Designing a minibinder against hemerythrin

The target is hemerythrin from Pseudomonadota: MRPVTAGGEKSMELVRWKSEFNLGLDGIDEQHQTLLDLINEVWRLIIAKADPQAVMKVLEELEHYTREHFRDEEAFMRAVGYKGVEAHVREHEAFVTRIEREKRGAQAAGQLSLDLLRFLENWLIDHIQGSDRAYAEYVQKRSSGSLLSRFFRRFR

The starting design is a 63-residue minibinder: MSKKELLKKIIEYMKEGDLEEAFKIVAKMDLSEEKKIELAKAVFNLGIPGKEEDLYKVKKLIQ

Folding the sequences together gives this model.
């Protein structure tokens, strides 16, 4: 059975945030949590049979937030000199293209497929644990310690 | 533009939530790779809503 948290009658979530998804960059970890929350909100609205316009509104919020997140992430990777940035950008572009296509299809059909939601969730988790972790590890190897940690020690 | 002025602009972008623009400044600064990494990490870690009062620490750590 796919992970489904039973919480009373018919309480279901796609995926909960797990500590192993954290990369150790608070801003990015928060953005990742927001992305998962938006995906889960779309899921919740579909299960609740919410008005299609309400579902499309959250999907548009997800798309918008995804683009801003990707821009921040790509700019970070360039600022730190991560050599894998262009391959990472191509993954981001493919995901955005997929969201755009599915959004147009949902508008034409008047509904979103649950297969799309499964895809979005799986993609996000796989991307965080794969490609995102790669740049986080690159950064970790080139850091002798937290800048904030050294700062706070000097002010004790 | 001096490093001090660039850091001030980075802080201003962080307050506005424009992390992409802050990172673009970091990328172009005349800093060692290690210092760019530390500054970029600070931008991400301190650019969260609710940490604005801690932004002054970026100036002290990078000087």
């Amino acid at each position: 059975m796919r992970p489904v948290t039973a919480g009373g009658e018919k309480s279901m979530e796609l995926v909960r945030w797990k500590s192993e998804f954290n990369l150790g960059l608070d801003g990015i970890d928060e953005q990742h949590q927001t992305l998962l929350d938006l995906i889960n909100e779309v899921w919740r609205l579909i299960i609740a049979k919410a008005d299609p316009q309400a579902v499309m509104k959250v999907l548009e919020e997800l798309e918008h937030y995804t683009r801003e997140h990707f821009r921040d992430e790509e700019a970070f990777m360039r600022a730190v000199g991560y050599k894998g940035v262009e391959a990472h950008v191509r993954e981001h572009e493919a995901f955005v293209t997929r969201i755009e296509r599915e959004k147009r299809g949902a508008q034409a059909a008047g509904q979103l497929s649950l297969d799309l939601l499964r895809f979005l969730e799986n993609w996000l988790i796989d991307h965080i644990q794969g490609s995102d972790r790669a740049y986080a590890e690159y950064v970790q190897k080139r850091s002798s310690g937290s800048l904030l940690s050294r700062f706070f020690r000097r002010f004790r | 533009m001096s490093k001090k002025e660039l850091l001030k602009k980075i802080i201003e972008y962080m307050k506005e939530g424009d992390l992409e623009e802050a990172f673009k400044i970091v990328a172009k600064m005349d800093l060692s790779e290690e210092k760019k990494i530390e500054l970029a990490k600070a931008v991400f870690n301190l650019g969260i809503p609710g940490k604005e009062e801690d932004l002054y620490k970026v100036k002290k750590l990078i000087q």

The site spans the target's helical stretches from Asp26 to Gln31, His69 to Val80 and Tyr138 to Arg142, along with nearby loop residues such as Leu25 and Ser143. The binder meets it with its second and third helices. All structures and binding outcomes here come from computation, with nothing measured. Each mutant is made from, and compared with, the working design, meaning the best one so far. Substituted residues are always the binder's, and the partners they touch are the target's.

1. Leu19 only grazes target Gln31 and Asp72, and Ala42 has no steady partner. Are leucine 19 to arginine and alanine 42 to leucine worth keeping? Not especially; predicted binding barely changes. Arg19 forms a salt bridge with Asp72 and Leu42 reaches Leu148, but binder Glu20 and Phe23 lose contacts with Asp72, so gains and losses may cancel.

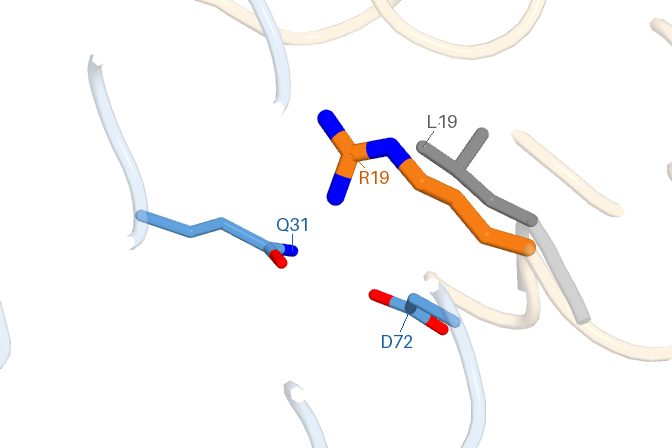
Leucine 19 to arginine near Gln31 and Asp72, with the old side chain gray, the new one orange and target residues blue. Dashes in these pictures mark polar contacts in a single prediction; the text goes by what most predictions agree on, which may be fewer bonds.

2. Glu20, in the second helix, forms a salt bridge with target Arg71, touches Ala75 and hydrogen-bonds through its backbone to Asp72. Leu46 has no steady partner. Do glutamate 20 to aspartate and leucine 46 to isoleucine improve predicted binding? No, it stays about the same, and neither is kept. Asp20 lies near the like-charged Asp72 but preserves the salt bridge, which may be enough. Ile46 finds no partner.

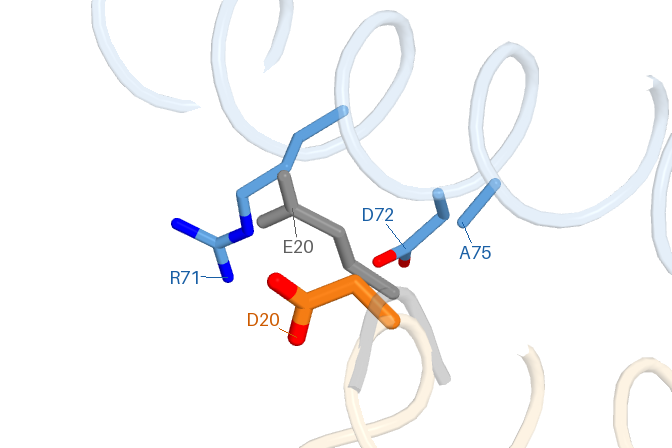
Glutamate 20 to aspartate beside Arg71, Asp72 and Ala75.

3. Would one anticipate a drop in predicted binding from glutamate 20 to alanine, which removes that bridge to target Arg71? No, binding is predicted to improve, and this becomes the working design. Ala20 still touches Arg71 and keeps the backbone bond to Asp72. Binder Asp18 and Glu21 now both pair with Arg71, although Lys24 brings a positive charge near it. A small, neutral side chain probably frees the arginine to meet these neighboring acids.

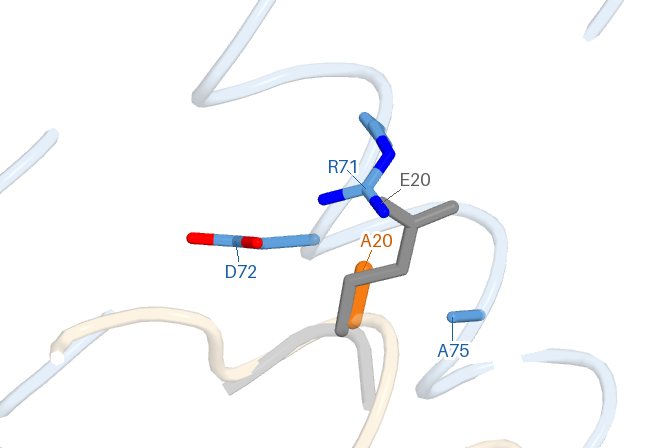
Glutamate 20 to alanine beside Arg71, Asp72 and Ala75.

4. Ala20 rests against target Arg71 with its backbone bonded to Asp72. What would you expect from alanine 20 to aspartate? Binding is predicted to weaken, so alanine stays. Asp20 keeps both contacts but puts negative charge near Asp72, and the bridges from binder Asp18 and Glu21 vanish. Repulsion and the loss of those pairings plausibly share the blame.

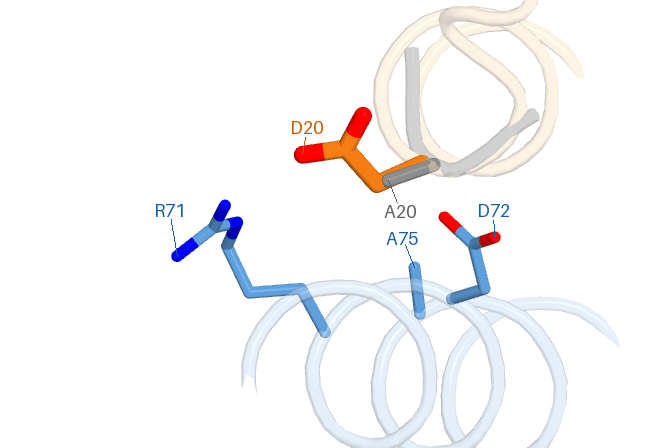
Alanine 20 to aspartate beside Arg71, Asp72 and Ala75.

5. Phe23 lies against target Asp72, Ala75 and Phe76, while Ala40, in the third helix, also meets Phe76. Do phenylalanine 23 to leucine and alanine 40 to leucine make a better, worse or equivalent binder? A far worse one, by prediction, and the pair is dropped. Leu23 loses Asp72, Leu40 spreads onto Ala79 and Val80, and binder Val26 comes off Ala79. Extra bulk at 40 may wedge the surfaces apart, though this mutant cannot separate the substitutions.

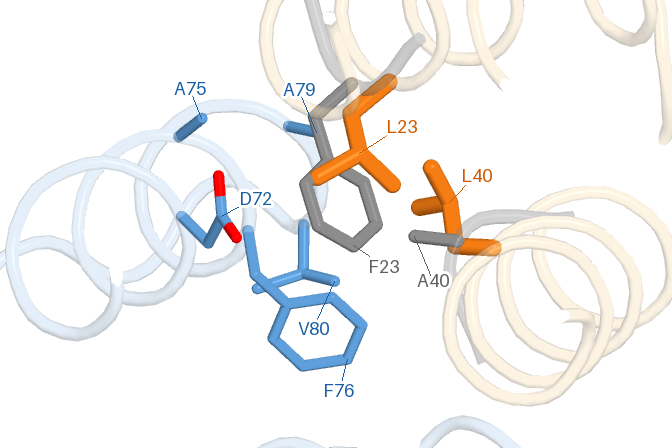
Phenylalanine 23 to leucine and alanine 40 to leucine, with Asp72, Ala75, Phe76, Ala79 and Val80.

6. Ile37 sits against target Val80 and Arg142. For someone considering isoleucine 37 to leucine, is the prediction better or worse? Neither, it is about the same, and isoleucine stays. Leu37 holds both partners and adds Val139, while binder Glu33 loses its hydrogen bond to Tyr138. The patch seems to accept either of these similarly sized aliphatic side chains.

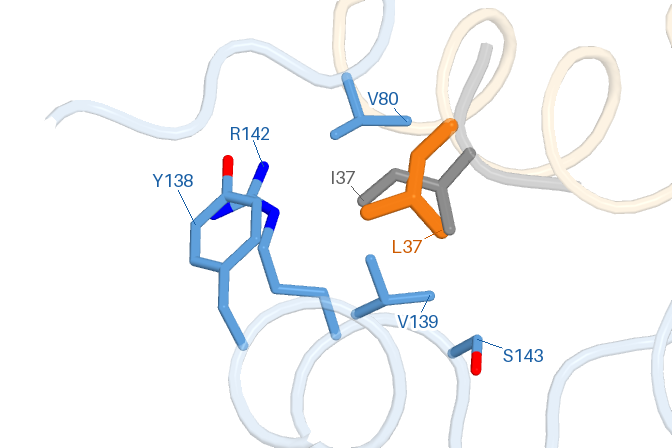
Isoleucine 37 to leucine near Val80, Val139 and Arg142.

7. Ala40 touches target Phe76, and Lys57, in the fourth helix, has no steady partner. Would alanine 40 to histidine with lysine 57 to serine be worth adopting? No, predicted binding declines sharply. His40 leaves Phe76 for Ala79 and Val80, hydrogen-bonding to the Ala79 backbone. The binder shifts, and its Ala20 loses Arg71 and Asp72. Crowding at 40 is again the likely cause, although an indirect effect of Ser57 cannot be excluded.

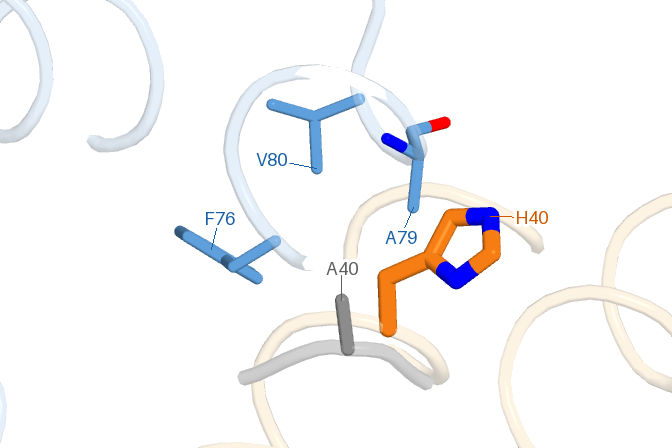
Alanine 40 to histidine near Phe76, Ala79 and Val80.

8. Phe44 nestles among target Gly27, Ile28, Asp72 and Phe76, and Phe23 touches Asp72, Ala75 and Phe76. Do phenylalanine 23 to leucine and phenylalanine 44 to tyrosine help? Yes, predicted binding goes up, and both enter the working design. The pose adjusts, with Leu23 on Ala75 and Phe76, while Tyr44 keeps the ring's contacts and adds a hydrogen bond to Gln31. That bond is an appealing explanation, but the substitutions arrive together. Leucine's acceptance here also points to Leu40 as the trouble in mutant 5.

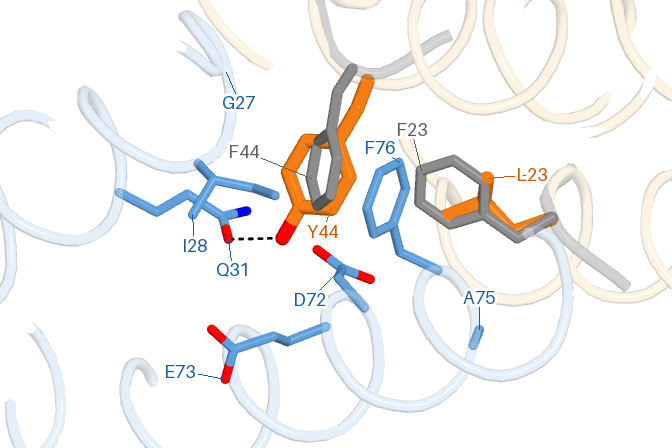
Phenylalanine 44 to tyrosine and phenylalanine 23 to leucine, with Gly27, Ile28, Gln31, Asp72, Ala75 and Phe76.

9. Ala20 still contacts target Arg71 and Asp72. Would one anticipate a drop in predicted binding from alanine 20 to leucine? Yes, binding is predicted to weaken, and alanine stays. Leu20 touches Arg71, but the binder moves, the backbone bond to Asp72 goes, and binder Asp18 and Glu21 lose their bridges. Since leucine is uncharged, size appears to matter here too.

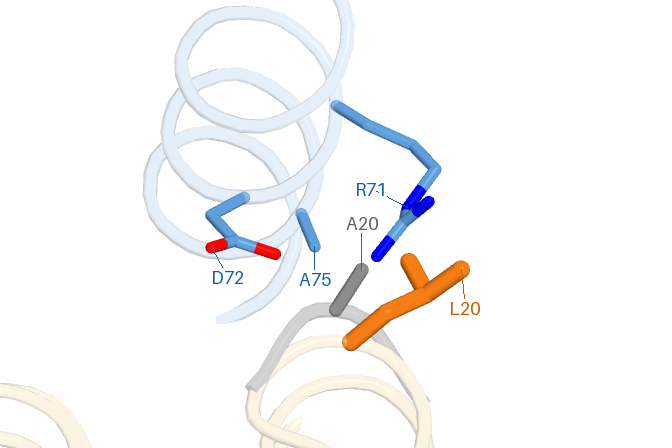
Alanine 20 to leucine beside Arg71, Asp72 and Ala75.

10. Lys59, in the fourth helix, makes no lasting contact with the target. What would you expect from lysine 59 to arginine? Predicted binding is roughly unchanged, so it is not kept. Arg59 has no partner either, as might be expected of a swap that preserves charge away from the interface.

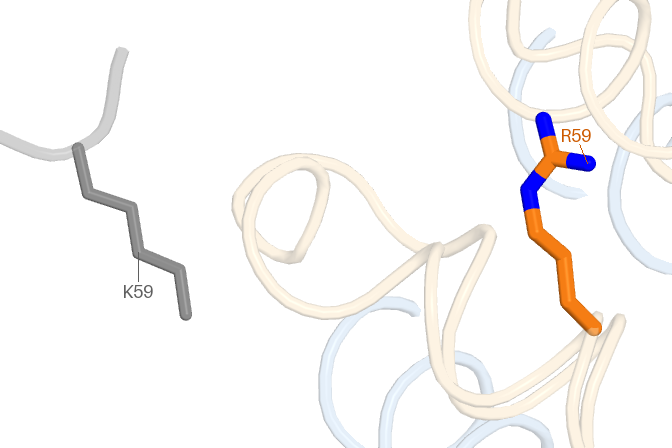
Lysine 59 to arginine, with the old binder overlaid on the new pose and no target residue close enough to draw.

11. Leu55, on the same helix, is also clear of the target. Is the leucine 55 to methionine mutant better, worse or equivalent? Equivalent in the prediction, and leucine stays. The binder settles differently, but Met55 gains no partner, which probably leaves it little influence.

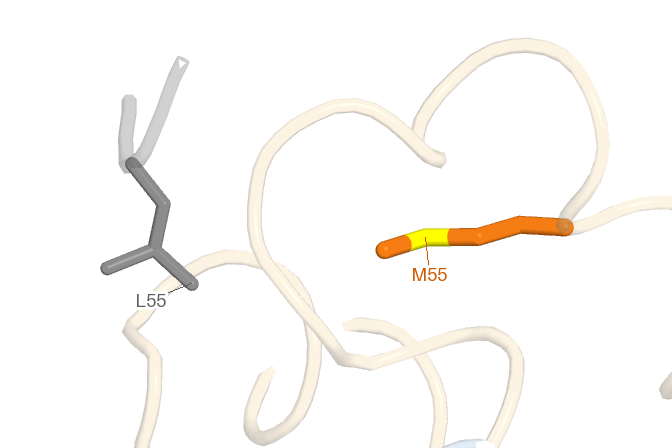
Leucine 55 to methionine, with the old binder overlaid on the new pose and no target residue within drawing range.

12. Ile37 covers target Val80 and Arg142. Is the isoleucine 37 to tyrosine mutant predicted to bind better or worse? Worse; predicted binding drops, and it is set aside. Tyr37 keeps Val80 but trades Arg142 for Ser143, and binder Glu33 and Lys41 lose hydrogen bonds to Tyr138 and Ser143. The ring is probably too bulky for a space that suits isoleucine or leucine.

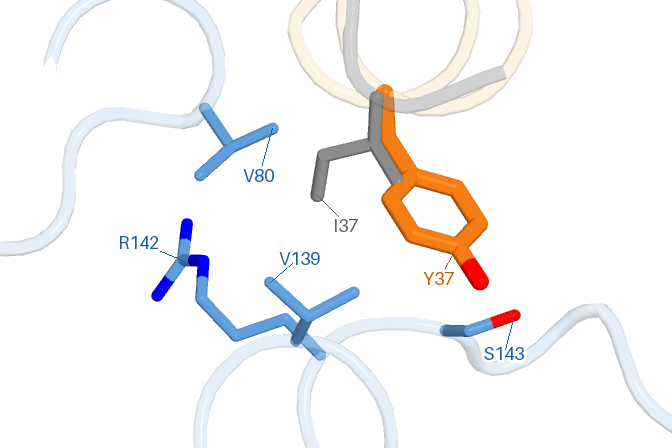
Isoleucine 37 to tyrosine near Val80, Arg142 and Ser143.

13. Binder Ala27 touches target Ala79, and Tyr44 hydrogen-bonds to Gln31 from its pocket. Are alanine 27 to proline and tyrosine 44 to phenylalanine worth keeping? No, predicted binding declines. Pro27 still meets Ala79 and Phe44 fills the same pocket, but without the hydrogen bond. This fits a useful role for the hydroxyl, though proline may also strain the second helix.

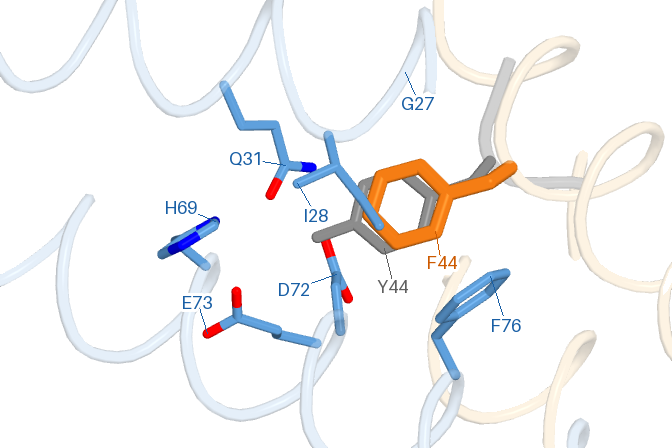
Tyrosine 44 to phenylalanine among Gly27, Ile28, Gln31, Asp72 and Phe76.

14. Ala20 contacts target Arg71 and Asp72, while Glu38 just brushes Ser143. Do alanine 20 to leucine and glutamate 38 to lysine improve predicted binding? No, it gets worse, and both are dropped. Lys38 has no steady partner. Leu20 keeps the backbone bond this time, yet the pose moves and binder Asp18 and Glu21 again lose Arg71. As in mutant 9, leucine alone could explain the decline.

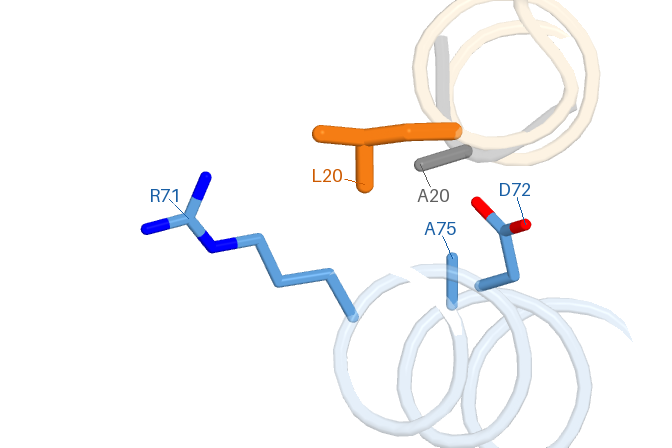
Alanine 20 to leucine, shown with Arg71, Asp72 and Ala75.

15. Pro49, at the end of the third helix, has no steady target contact. Would one anticipate a drop in predicted binding from proline 49 to leucine? No, binding is predicted to improve, and leucine joins the working design. The binder repositions, Leu49 lies against target Asp26, Gly27 and Glu30, and binder Glu38 hydrogen-bonds to Ser143. The longer side chain likely extends the interface over the surface that glycine leaves open.

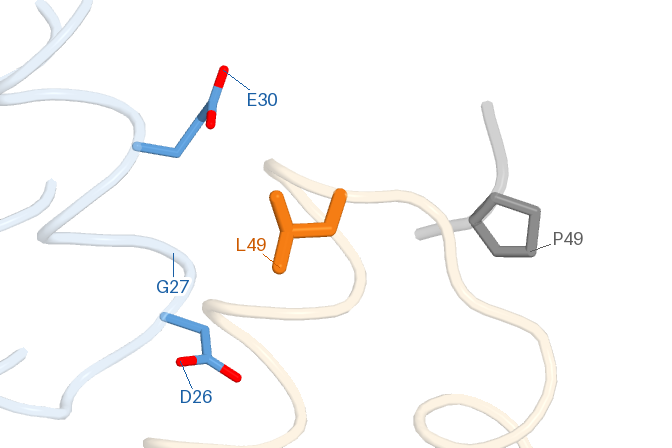
Proline 49 to leucine near Asp26, Gly27 and Glu30, with the old binder overlaid on the new pose.

16. Glu34 forms a salt bridge with target Arg150. What would you expect from glutamate 34 to leucine? Binding is expected to stay about the same, so glutamate remains. Leu34 gives up the bridge and leans on Ser143. A charge pair at the rim may be worth little, since water competes for both partners.

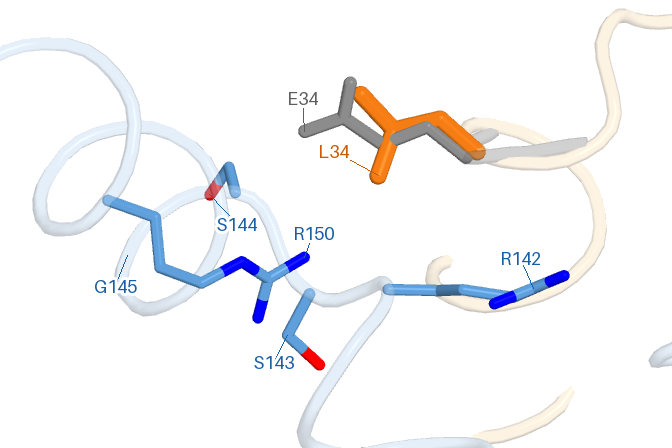
Glutamate 34 to leucine near Ser143 and Arg150.

17. Glu38 now hydrogen-bonds to target Ser143 and the backbone of Ser144. Is glutamate 38 to histidine better, worse or equivalent? Equivalent, by prediction, and it is not carried forward. His38 rests against Ser143, Leu148 and Ser149, and this packing perhaps offsets the lost bonds.

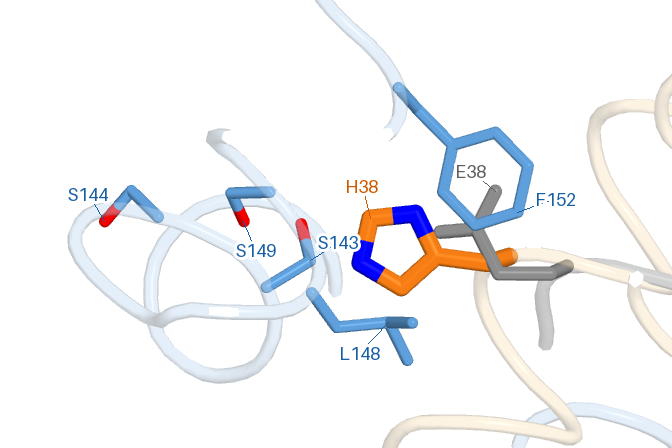
Glutamate 38 to histidine near Ser143, Ser144, Leu148 and Ser149.

18. Glu33 hydrogen-bonds to target Tyr138 and pairs with Arg142, while Tyr44 touches Gly27, Ile28, Gln31, Asp72 and Phe76. Do glutamate 33 to threonine and tyrosine 44 to glutamine make predicted binding better or worse? Worse; it drops, and neither is kept. Thr33 only skims Val80 and Tyr138, and Gln44 retains just Ile28 and Phe76. Either the underfilled pocket or the lost polar links could be responsible.

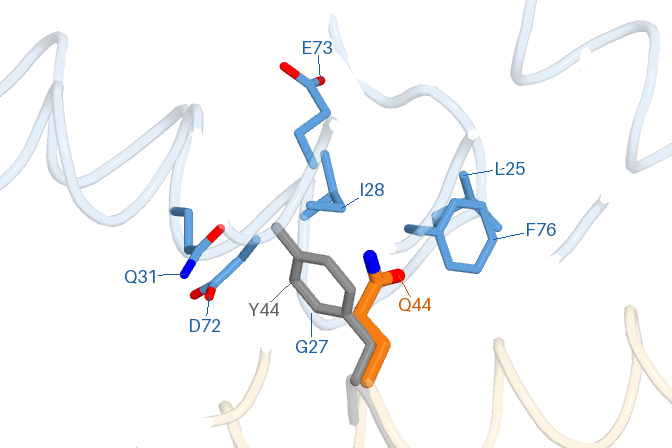
Tyrosine 44 to glutamine among Gly27, Ile28, Gln31, Asp72 and Phe76.

19. Binder Val26 touches target Ala79. Would valine 26 to tryptophan be worth adopting? Not especially; predicted binding barely changes, and valine stays. Trp26 finds no steady partner and binder Ala27 also leaves Ala79, while Glu34 gains a hydrogen bond to Ser144. The contacts with Ala79 may simply contribute little.

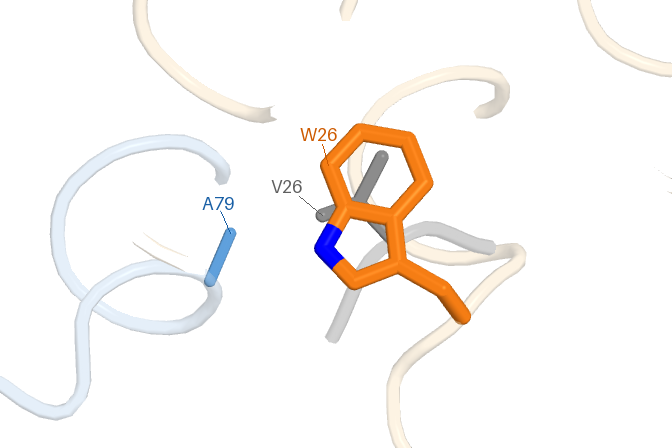
Valine 26 to tryptophan near Ala79.

The best design overall is mutant 15, which carries Ala20, Leu23, Tyr44 and Leu49. It is predicted to bind far better than the starting design, with a confidently modelled interface.

Its sequence is: MSKKELLKKIIEYMKEGDLAEALKIVAKMDLSEEKKIELAKAVYNLGILGKEEDLYKVKKLIQ

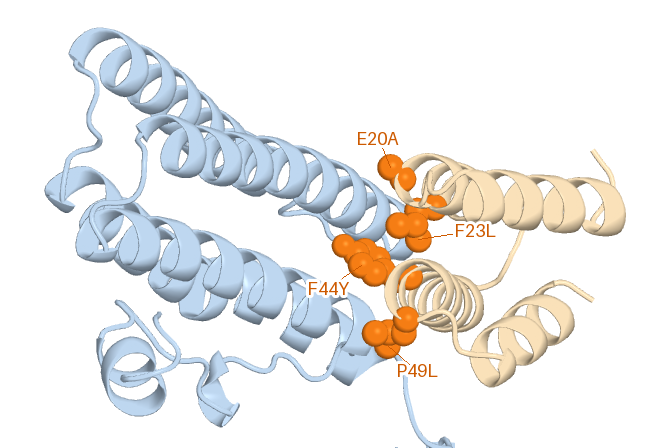
The final complex, with the target pale blue, the binder pale orange and side chains that differ from the start as orange spheres.

What does this target want from a binder? The predictions favor a hydrophobic center around target Phe76, formed by binder Leu23, a small Ala40 and an aromatic residue at 44, preferably a tyrosine that can hydrogen-bond to Gln31. They favor isoleucine or leucine at 37 against target Val80 and Arg142, and leucine at 49 over Asp26, Gly27 and Glu30. At 20 they favor alanine, with binder Asp18 and Glu21 pairing with target Arg71. Binder Glu33 and Lys41 add polar links to Tyr138, Arg142 and Ser143, though neither is tested alone.

The predictions argue against an acid or leucine at 20 and tyrosine at 37. Bulk at 40, proline at 27 and loss of the ring at 44 also look unfavorable, although that evidence comes from paired substitutions. The single substitutions tried at 26, 34, 38, 55 and 59 leave predicted binding much as it is.